User: The target is phage lysozyme, with this sequence: MGNYDAAALKAELTRDEGRRSRIYVDTVGKVSGGIGRNLTDKGFRDNEIDLMYQNDIAETEAWLDRNLPWWRSLDPVRQRVMMNMAFNMQGKLLTFVNTLAAIKRGDYAAAADGMLASKWASQVGARATRLASMMRSGA

The starting minibinder is: MRRLSLRERLRRAMGLDDEGFEDFLEEFERTVPIEKLSREERVERLRRMAEVMPPEVVEILYEIMVKNDGPKSFEERLRRR

Backbone model:
């Protein structure tokens, strides 16, 4: 039958293209990665994007569970605010000392004010405004 | 051989790069400088932080904010080893 050996082909392409977890620029100026994937032209497919998102969410949840485990005790809306901020800034979320204290004690107006007063808020603009509104109102 | 400064220990415990740590210092100092607080006030501030921050971060903050006497700035305390 006409089917080629898939394992042999994978070995051959991995050898010829490399297996790169980091991006690089190829000889014609295209950003590439993985096993020879021209990311400039082909990008990522939806199922690849979904897998990366699943992995990134799991990492973000693990980080919050390790560093700010009380986040699980918040209402669902404010859990999403914590996840969104941690997804965006990871370890830098710990710099929000007074804001985090306000969140834990239930002073959500103070927490929202702290979020809006941060350098982060000036950097992300409307994202911070929306997240601060969610923190303040629970909606 | 050389002991890490309190600054470097805190930065590592928080998982921050140098830029992130400078952002933290700006945020922390913007509220109330600890050199203006009594020892009792620094203890109370630390207790409130201990309710929300990871234990290893809190231990280092205790060394910075409470363990030493005198009215020294947060920056001066960070340089200790």
């Amino acid at each position: 039958m006409g089917n080629y050996d898939a394992a042999a082909l994978k070995a051959e392409l991995t050898r010829d293209e490399g297996r790169r977890s980091r991006i690089y620029v190829d000889t014609v100026g295209k950003v590439s990665g993985g096993i020879g994937r021209n990311l400039t032209d082909k990008g990522f497919r939806d199922n690849e994007i979904d897998l990366m998102y699943q992995n990134d969410i799991a990492e973000t949840e693990a980080w919050l569970d390790r560093n700010l485990p009380w986040w699980r005790s918040l209402d669902p809306v404010r859990q999403r605010v914590m996840m969104n901020m941690a997804f965006n800034m990871q370890g830098k979320l710990l710099t929000f000392v007074n804001t985090l204290a306000a969140i834990k004690r239930g002073d959500y107006a103070a927490a929202a004010d702290g979020m809006l007063a941060s350098k982060w808020a000036s950097q992300v603009g409307a994202r911070a405004t929306r997240l601060a509104s969610m923190m303040r109102s629970g909606a | 051989m050389r002991r890490l400064s309190l600054r470097e220990r805190l930065r590592r415990a928080m998982g921050l790069d140098d830029e992130g740590f400078e952002d933290f210092l700006e945020e922390f100092e913007r509220t109330v400088p600890i050199e203006k607080l009594s020892r009792e006030e620094r203890v109370e501030r630390l207790r409130r932080m201990a309710e929300v921050m990871p234990p290893e971060v809190v231990e280092i903050l205790y060394e910075i904010m409470v363990k030493n006497d005198g009215p020294k700035s947060f920056e001066e305390r960070l340089r200790r080893r």

All structures and effects on binding here are computed estimates, untested by experiment.

Would P54S disrupt binding to the target?

Expert: No, it is predicted to enhance binding greatly. The binder's loop residue Pro54 lies against target Asn67 and Leu94, whereas serine only grazes Arg66 and Asn67. The binder shifts, and the backbone of its Arg12, Ala13 and Met14 forms hydrogen bonds with target Arg66 and Trp63. Binder Leu16 leaves target Lys92 and Thr95, and binder Asp23 loses its salt bridge to Lys119. Removing the rigid proline may permit a better overall fit. This variant becomes the incumbent.

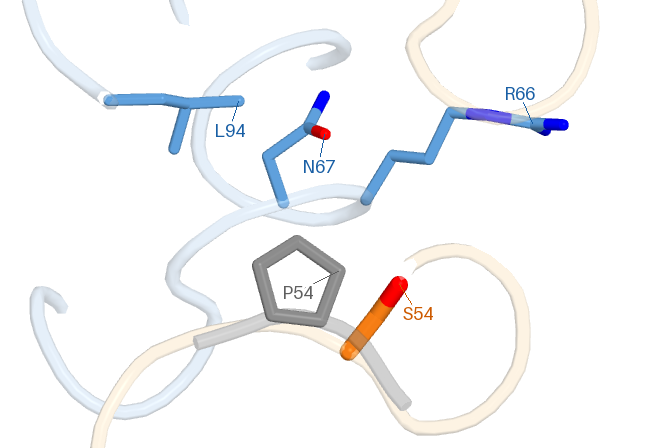
P54S near target Arg66, Asn67 and Leu94, with the old side chain gray, the new one orange and target residues blue. Throughout, dashed lines are the polar contacts of just the one model drawn; a bond that most other predictions lack is treated as absent in the text.

User: Is G20Q an upgrade over the incumbent?

Expert: Yes, a predicted upgrade. Gly20, in the binder's second helix, has no lasting contact with the target, while glutamine reaches target Gln90. The added contact probably helps, as may glutamine's greater preference for helices. G20Q is carried forward.

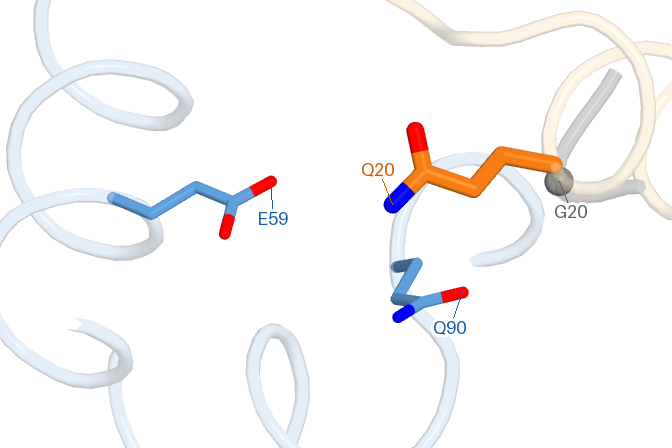
G20Q with target Glu59 and Gln90.

User: Evaluate M14Y, T31Y and V57T together: better binder, worse binder, or equivalent?

Expert: A much worse binder, by prediction. At binder position 14, tyrosine keeps methionine's contacts with target Trp63 and Leu94 but loses the backbone hydrogen bond to Asn67. Tyr31 meets target Val97 where threonine brushed Thr95, and position 57 still skims Asn67. Binder Gln20 also loses target Gln90, and binder Glu56 its salt bridge to Arg66. The bulky rings may unsettle the fit, but no single edit can be blamed.

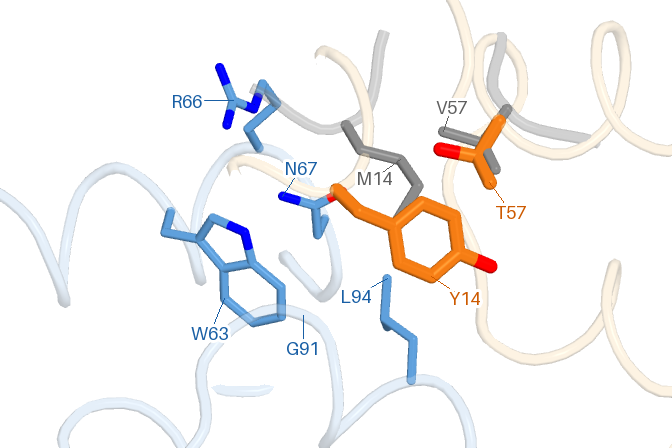
M14Y and V57T with target Trp63, Arg66, Asn67 and Leu94.

User: Does the L16F variant bind more tightly than the incumbent?

Expert: No, less tightly in the model. Either side chain in this binder loop rests against target Trp63 and Gly91, and binder Phe24 even gains contact with Leu94. The contacts don't explain the loss, though leucine's shape may suit the site better.

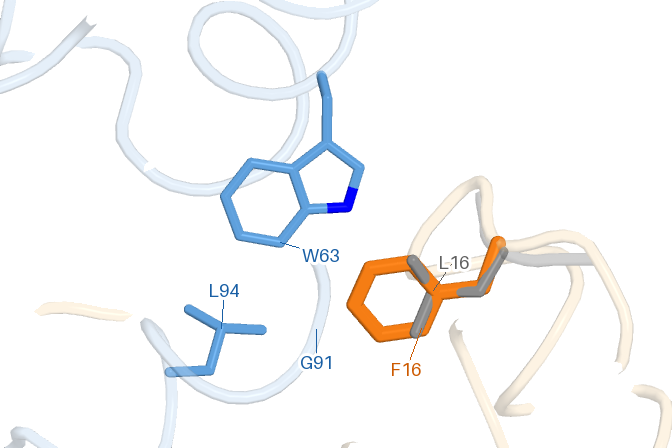
L16F with target Trp63, Gly91 and Leu94.

User: Say we engineer G15S into the binder. Gain, loss, or no real change?

Expert: No real change is expected. The binder's loop residue Gly15 lightly touches target Trp63 and Arg66. Serine hydrogen-bonds to Arg66, but binder Arg12 loses its backbone bond to that same residue, so the two may cancel. Gly15 stays.

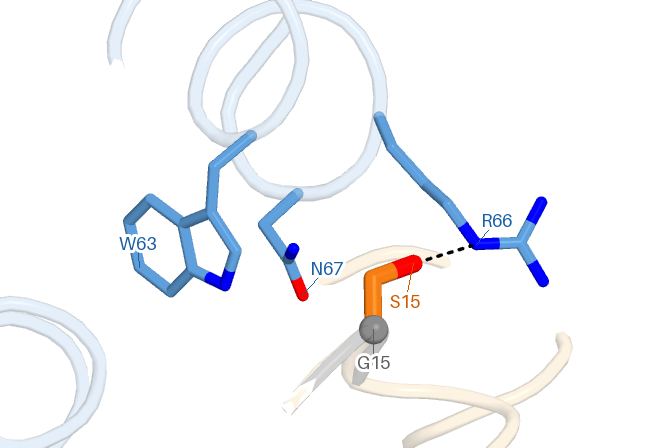
G15S with target Trp63, Arg66 and Asn67.

User: Is the variant with F24H, E27S and R45L an improvement over the incumbent?

Expert: No, it's a large predicted step backward. In the incumbent's second helix, Phe24 covers target Gly91 and Thr95, and Glu27 lies along Lys92 and Thr95. Binder Arg45 has no regular partner on the target. The variant cannot be placed reliably, so its contacts are unknown. A more polar ring and a shorter side chain may weaken this patch, but the edits aren't tested separately.

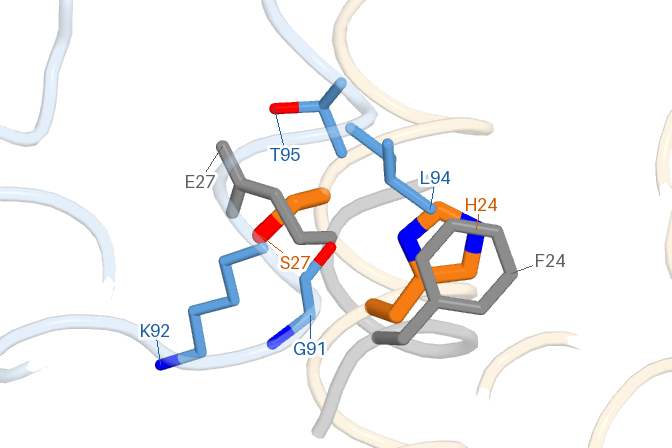
F24H and E27S with target Gly91, Lys92, Leu94 and Thr95.

User: Would R12S, A13L and G15N together disrupt binding?

Expert: Yes, predicted binding is severely disrupted. Binder positions 12 and 13, in the first helix, both lose their backbone hydrogen bonds to target Arg66, although Leu13 leans against it. Asn15 bonds to target Glu59, and binder Ser54 engages Asn67. However, binder Met14 loses its bond to Asn67, Leu16 leaves target Trp63, and Gln20 leaves target Gln90. The new contacts apparently cannot replace that network.

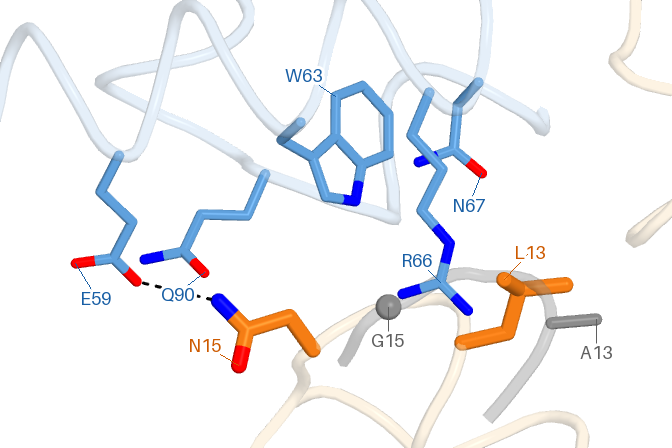
A13L and G15N with target Glu59, Trp63, Arg66 and Asn67.

User: Is D23L an upgrade over the incumbent?

Expert: No, a predicted downgrade. Aspartate and leucine at this position in the binder's second helix both touch target Lys92, so contact alone doesn't explain it. A negative charge plausibly suits the lysine's surroundings better than a hydrophobic group does.

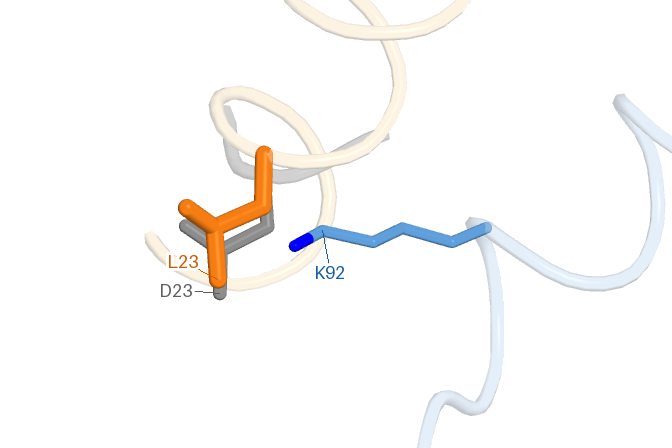
D23L with target Lys92.

User: Evaluate F24L, E51D and S54D together: better, worse, or equivalent?

Expert: Equivalent, as modeled. Binder Leu24 keeps phenylalanine's contact with target Gly91 but not Thr95. Asp51 preserves the backbone hydrogen bond to target Lys104, and Asp54, like serine, only brushes Arg66 and Asn67. Binder Glu56 loses its salt bridge to Arg66. Position 24 seems to tolerate another hydrophobic residue, at least in this combination. The incumbent stays.

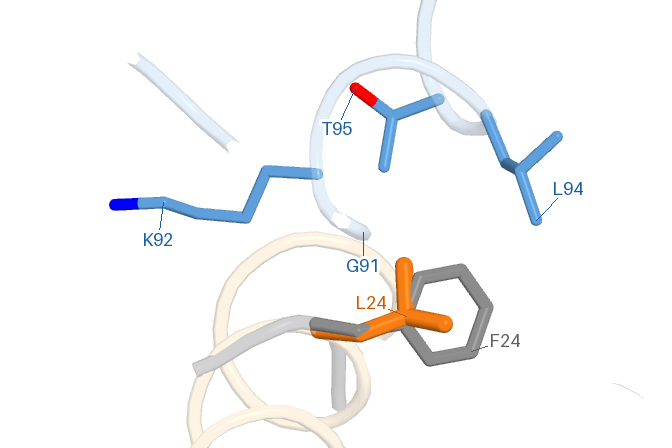
F24L with target Gly91, Lys92, Leu94 and Thr95.

User: Does the variant with R30E, N68Q and E75R bind more tightly than the incumbent?

Expert: Yes, it is predicted to bind more tightly. Arg30, in the binder's second helix, puts a positive charge beside target Lys119. Glutamate replaces that repulsion with a salt bridge, and binder Glu27 now pairs with Lys119 too. Binder positions 68 and 75 remain off the interface. The charge reversal is the likeliest cause, though it isn't isolated. All three edits join the incumbent.

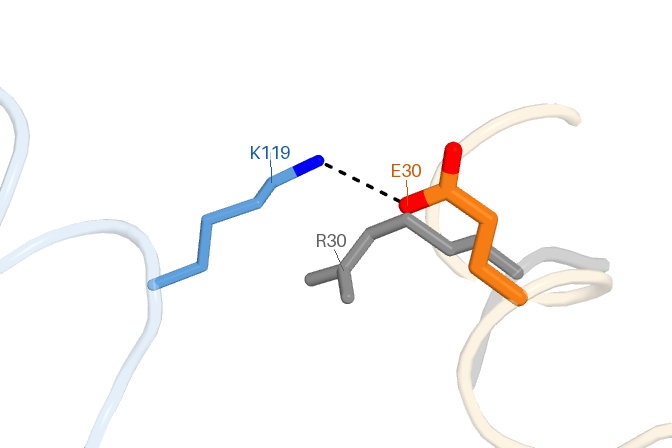
R30E with target Lys119.

User: Say we introduce R12E, L16T and V52W. Gain, loss, or no real change?

Expert: A predicted loss. Binder Glu12 keeps the backbone bond to target Arg66, while Thr16 retains Trp63 but gives up Gly91. In the binder's third helix, Val52 nestles against target Trp70, Leu100 and Ala101. Tryptophan extends this to Leu68, Leu94, Val97 and Lys104, and hydrogen-bonds to Val97's backbone. Yet binder Met53 loses target Leu94, and binder Gln20 loses a hydrogen bond to Gln90. The large ring may displace its neighbors, or the other edits may be responsible.

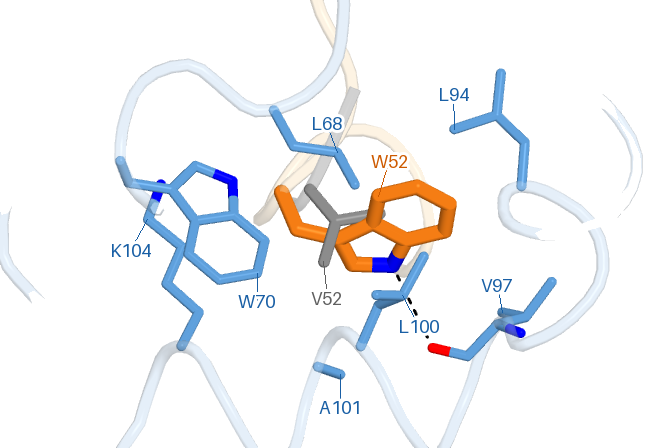
V52W with target Trp70, Leu94, Val97, Leu100 and Ala101.

User: Is the variant with Q20K, E30L and V52T an improvement over the incumbent?

Expert: No, the prediction is a step backward. Binder Lys20 still touches target Gln90 but lacks glutamine's hydrogen bond, and Leu30 cannot form the salt bridge to Lys119. Thr52 keeps valine's contacts and adds target Lys104, but brings a hydroxyl into a largely hydrophobic patch. Any of these could contribute.

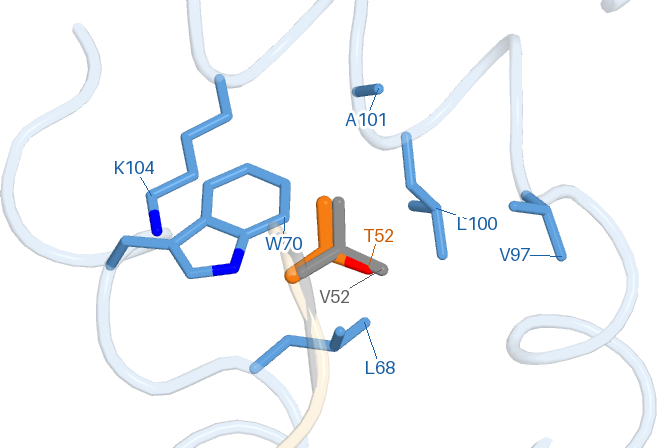
V52T with target Trp70, Leu100, Ala101 and Lys104.

User: Would E27K disrupt binding?

Expert: Yes, binding is predicted to weaken. Lysine at binder position 27 lies along target Lys92 and Thr95 as glutamate does, but the salt bridge to Lys119 disappears. With two target lysines nearby, a positive charge is probably unwelcome.

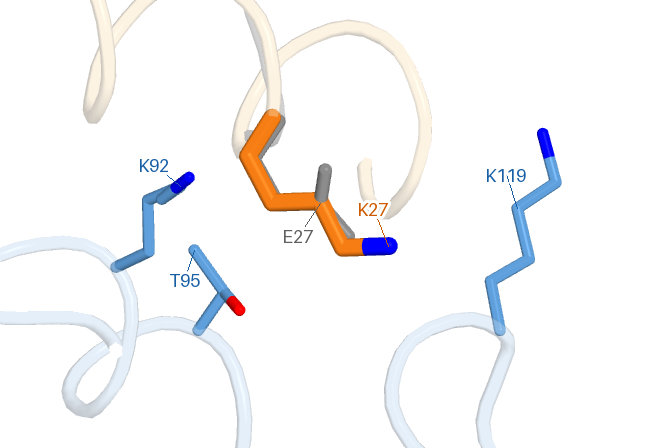
E27K with target Lys92, Thr95 and Lys119.

User: Is I60V an upgrade over the incumbent?

Expert: No, it's a sideways move in the model. Neither residue, in the binder's fourth helix, makes lasting contact with the target, and removing a methyl group there appears harmless. Ile60 stays.

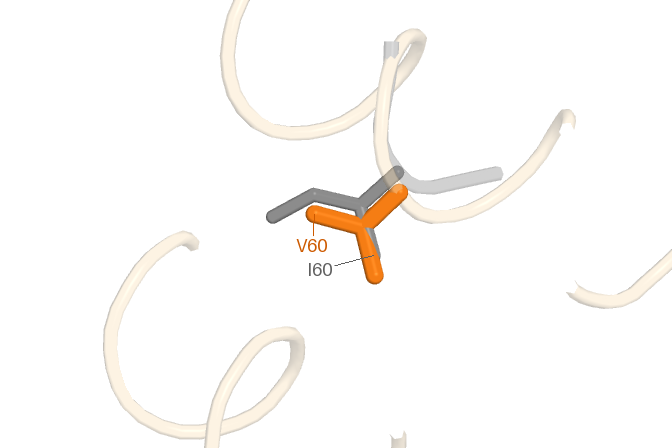
I60V, with no target residue close enough to draw.

User: Evaluate G15F, E27Q and S54L together: better, worse, or equivalent?

Expert: A worse binder, by prediction. Binder Phe15 presses against target Arg66, and Leu54 against Arg66, Asn67 and Pro69, while binder Arg12 and Ala13 lose their backbone bonds to Arg66. Gln27 gains hydrogen bonds to target Thr95 and the Lys92 backbone but forfeits the Lys119 salt bridge. Crowding around Arg66 and the missing charge are both plausible causes.

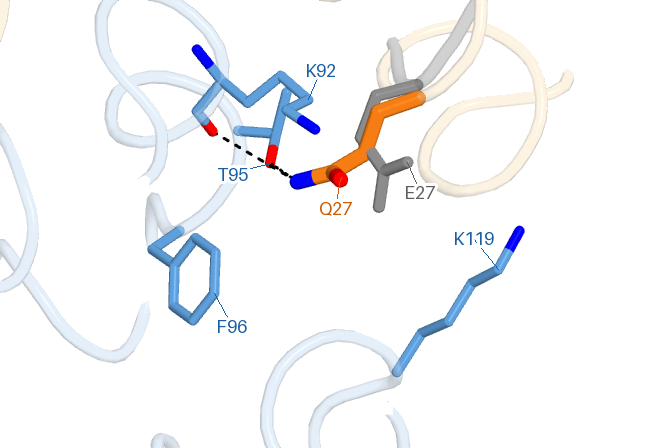
E27Q with target Lys92, Thr95, Phe96 and Lys119.

User: Does the L46I variant bind more tightly than the incumbent?

Expert: No, about as tightly, according to the model. Position 46 in the binder's third helix doesn't engage the target with either of these similar hydrophobic residues. Leu46 is kept.

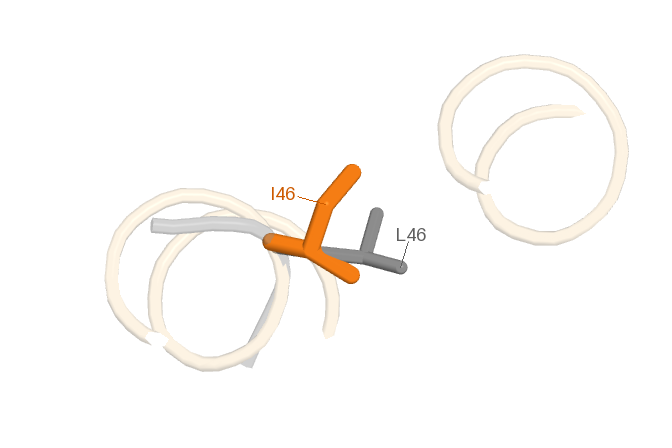
L46I, with no target residue near enough to show.

User: Say we make K67V. Gain, loss, or no real change?

Expert: No real change is predicted. The binder's Lys67 sits in a loop without a stable target partner, and valine finds none either, so its charge seems unimportant for binding. The edit isn't adopted.

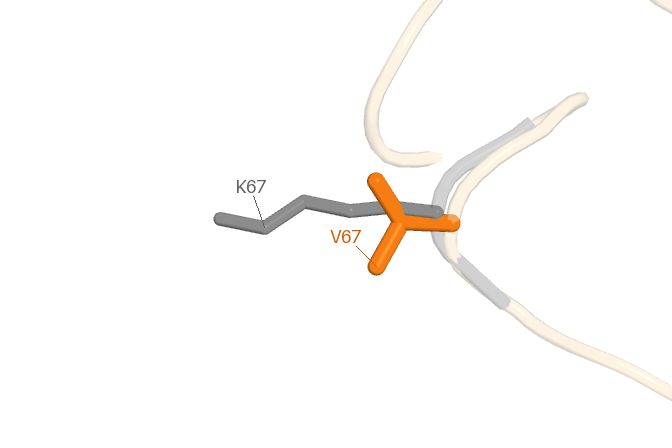
K67V, with no target residue in drawing range.

User: Is the V43K variant an improvement over the incumbent?

Expert: No, it's predicted to be on par. Position 43, in the binder's third helix, stays off the interface with either residue. Binder Asp23 loses its contact with target Lys92 at no evident cost, suggesting that its charge matters more than direct touch. Val43 remains.

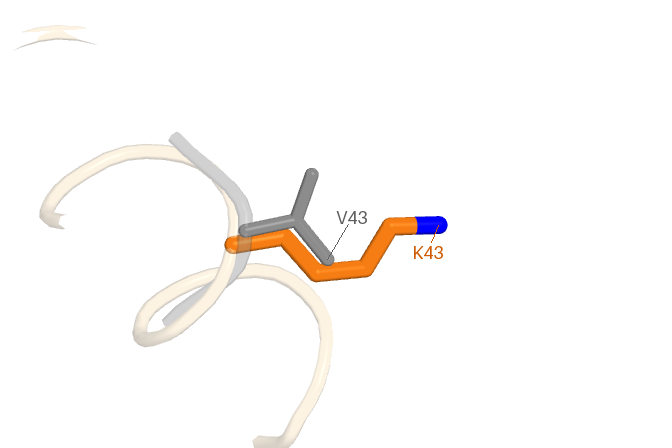
V43K, with no target residue close enough to appear.

User: Would E56T disrupt binding?

Expert: No, modeled binding looks undisturbed. Glu56, in the binder's fourth helix, only grazes target Arg66 in the incumbent, and threonine loses even that. So marginal a contact appears dispensable. The incumbent is unchanged.

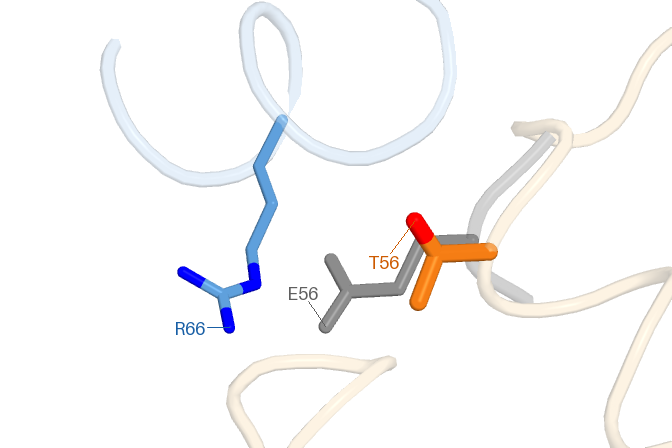
E56T with target Arg66.

User: Which design is best overall, and what does this target want from a binder?

Expert: The best carries P54S, G20Q, R30E, N68Q and E75R, and is predicted to bind far better than the starting design. Its sequence is: MRRLSLRERLRRAMGLDDEQFEDFLEEFEETVPIEKLSREERVERLRRMAEVMSPEVVEILYEIMVKQDGPKSFRERLRRR

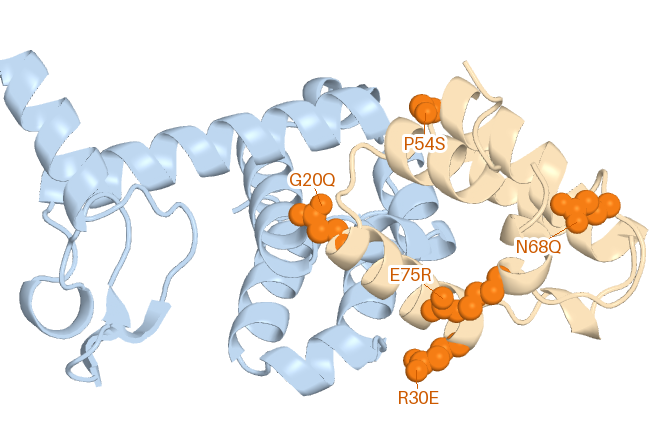
The final complex, with the target pale blue, the binder pale orange and side chains that differ from the start as orange spheres.

The predictions favor a binder whose backbone at positions 12 to 14 hydrogen-bonds with target Trp63, Arg66 and Asn67. Nearby, they prefer serine to proline at binder position 54, leucine at 16 against target Trp63 and Gly91, and glutamine at 20 to reach Gln90.

The favored design covers target Leu94, Thr95 and Val97 with hydrophobic side chains: Met14, Phe24, Phe28, Met49 and Met53. Its compact Val52 fits against target Trp70, Leu100 and Ala101, and its Arg48 hydrogen-bonds to Asn98. Facing target Lys92 and Lys119, the predictions favor acidic residues at binder positions 23, 27 and 30.

They argue against positive or hydrophobic replacements in that acidic patch. More tentatively, since the evidence comes from combined edits, they disfavor bulky additions around target Arg66 and more polar residues at binder positions 24 and 52. Extra contacts offer little predicted benefit when they displace existing ones, and single edits away from the interface leave predicted binding about the same.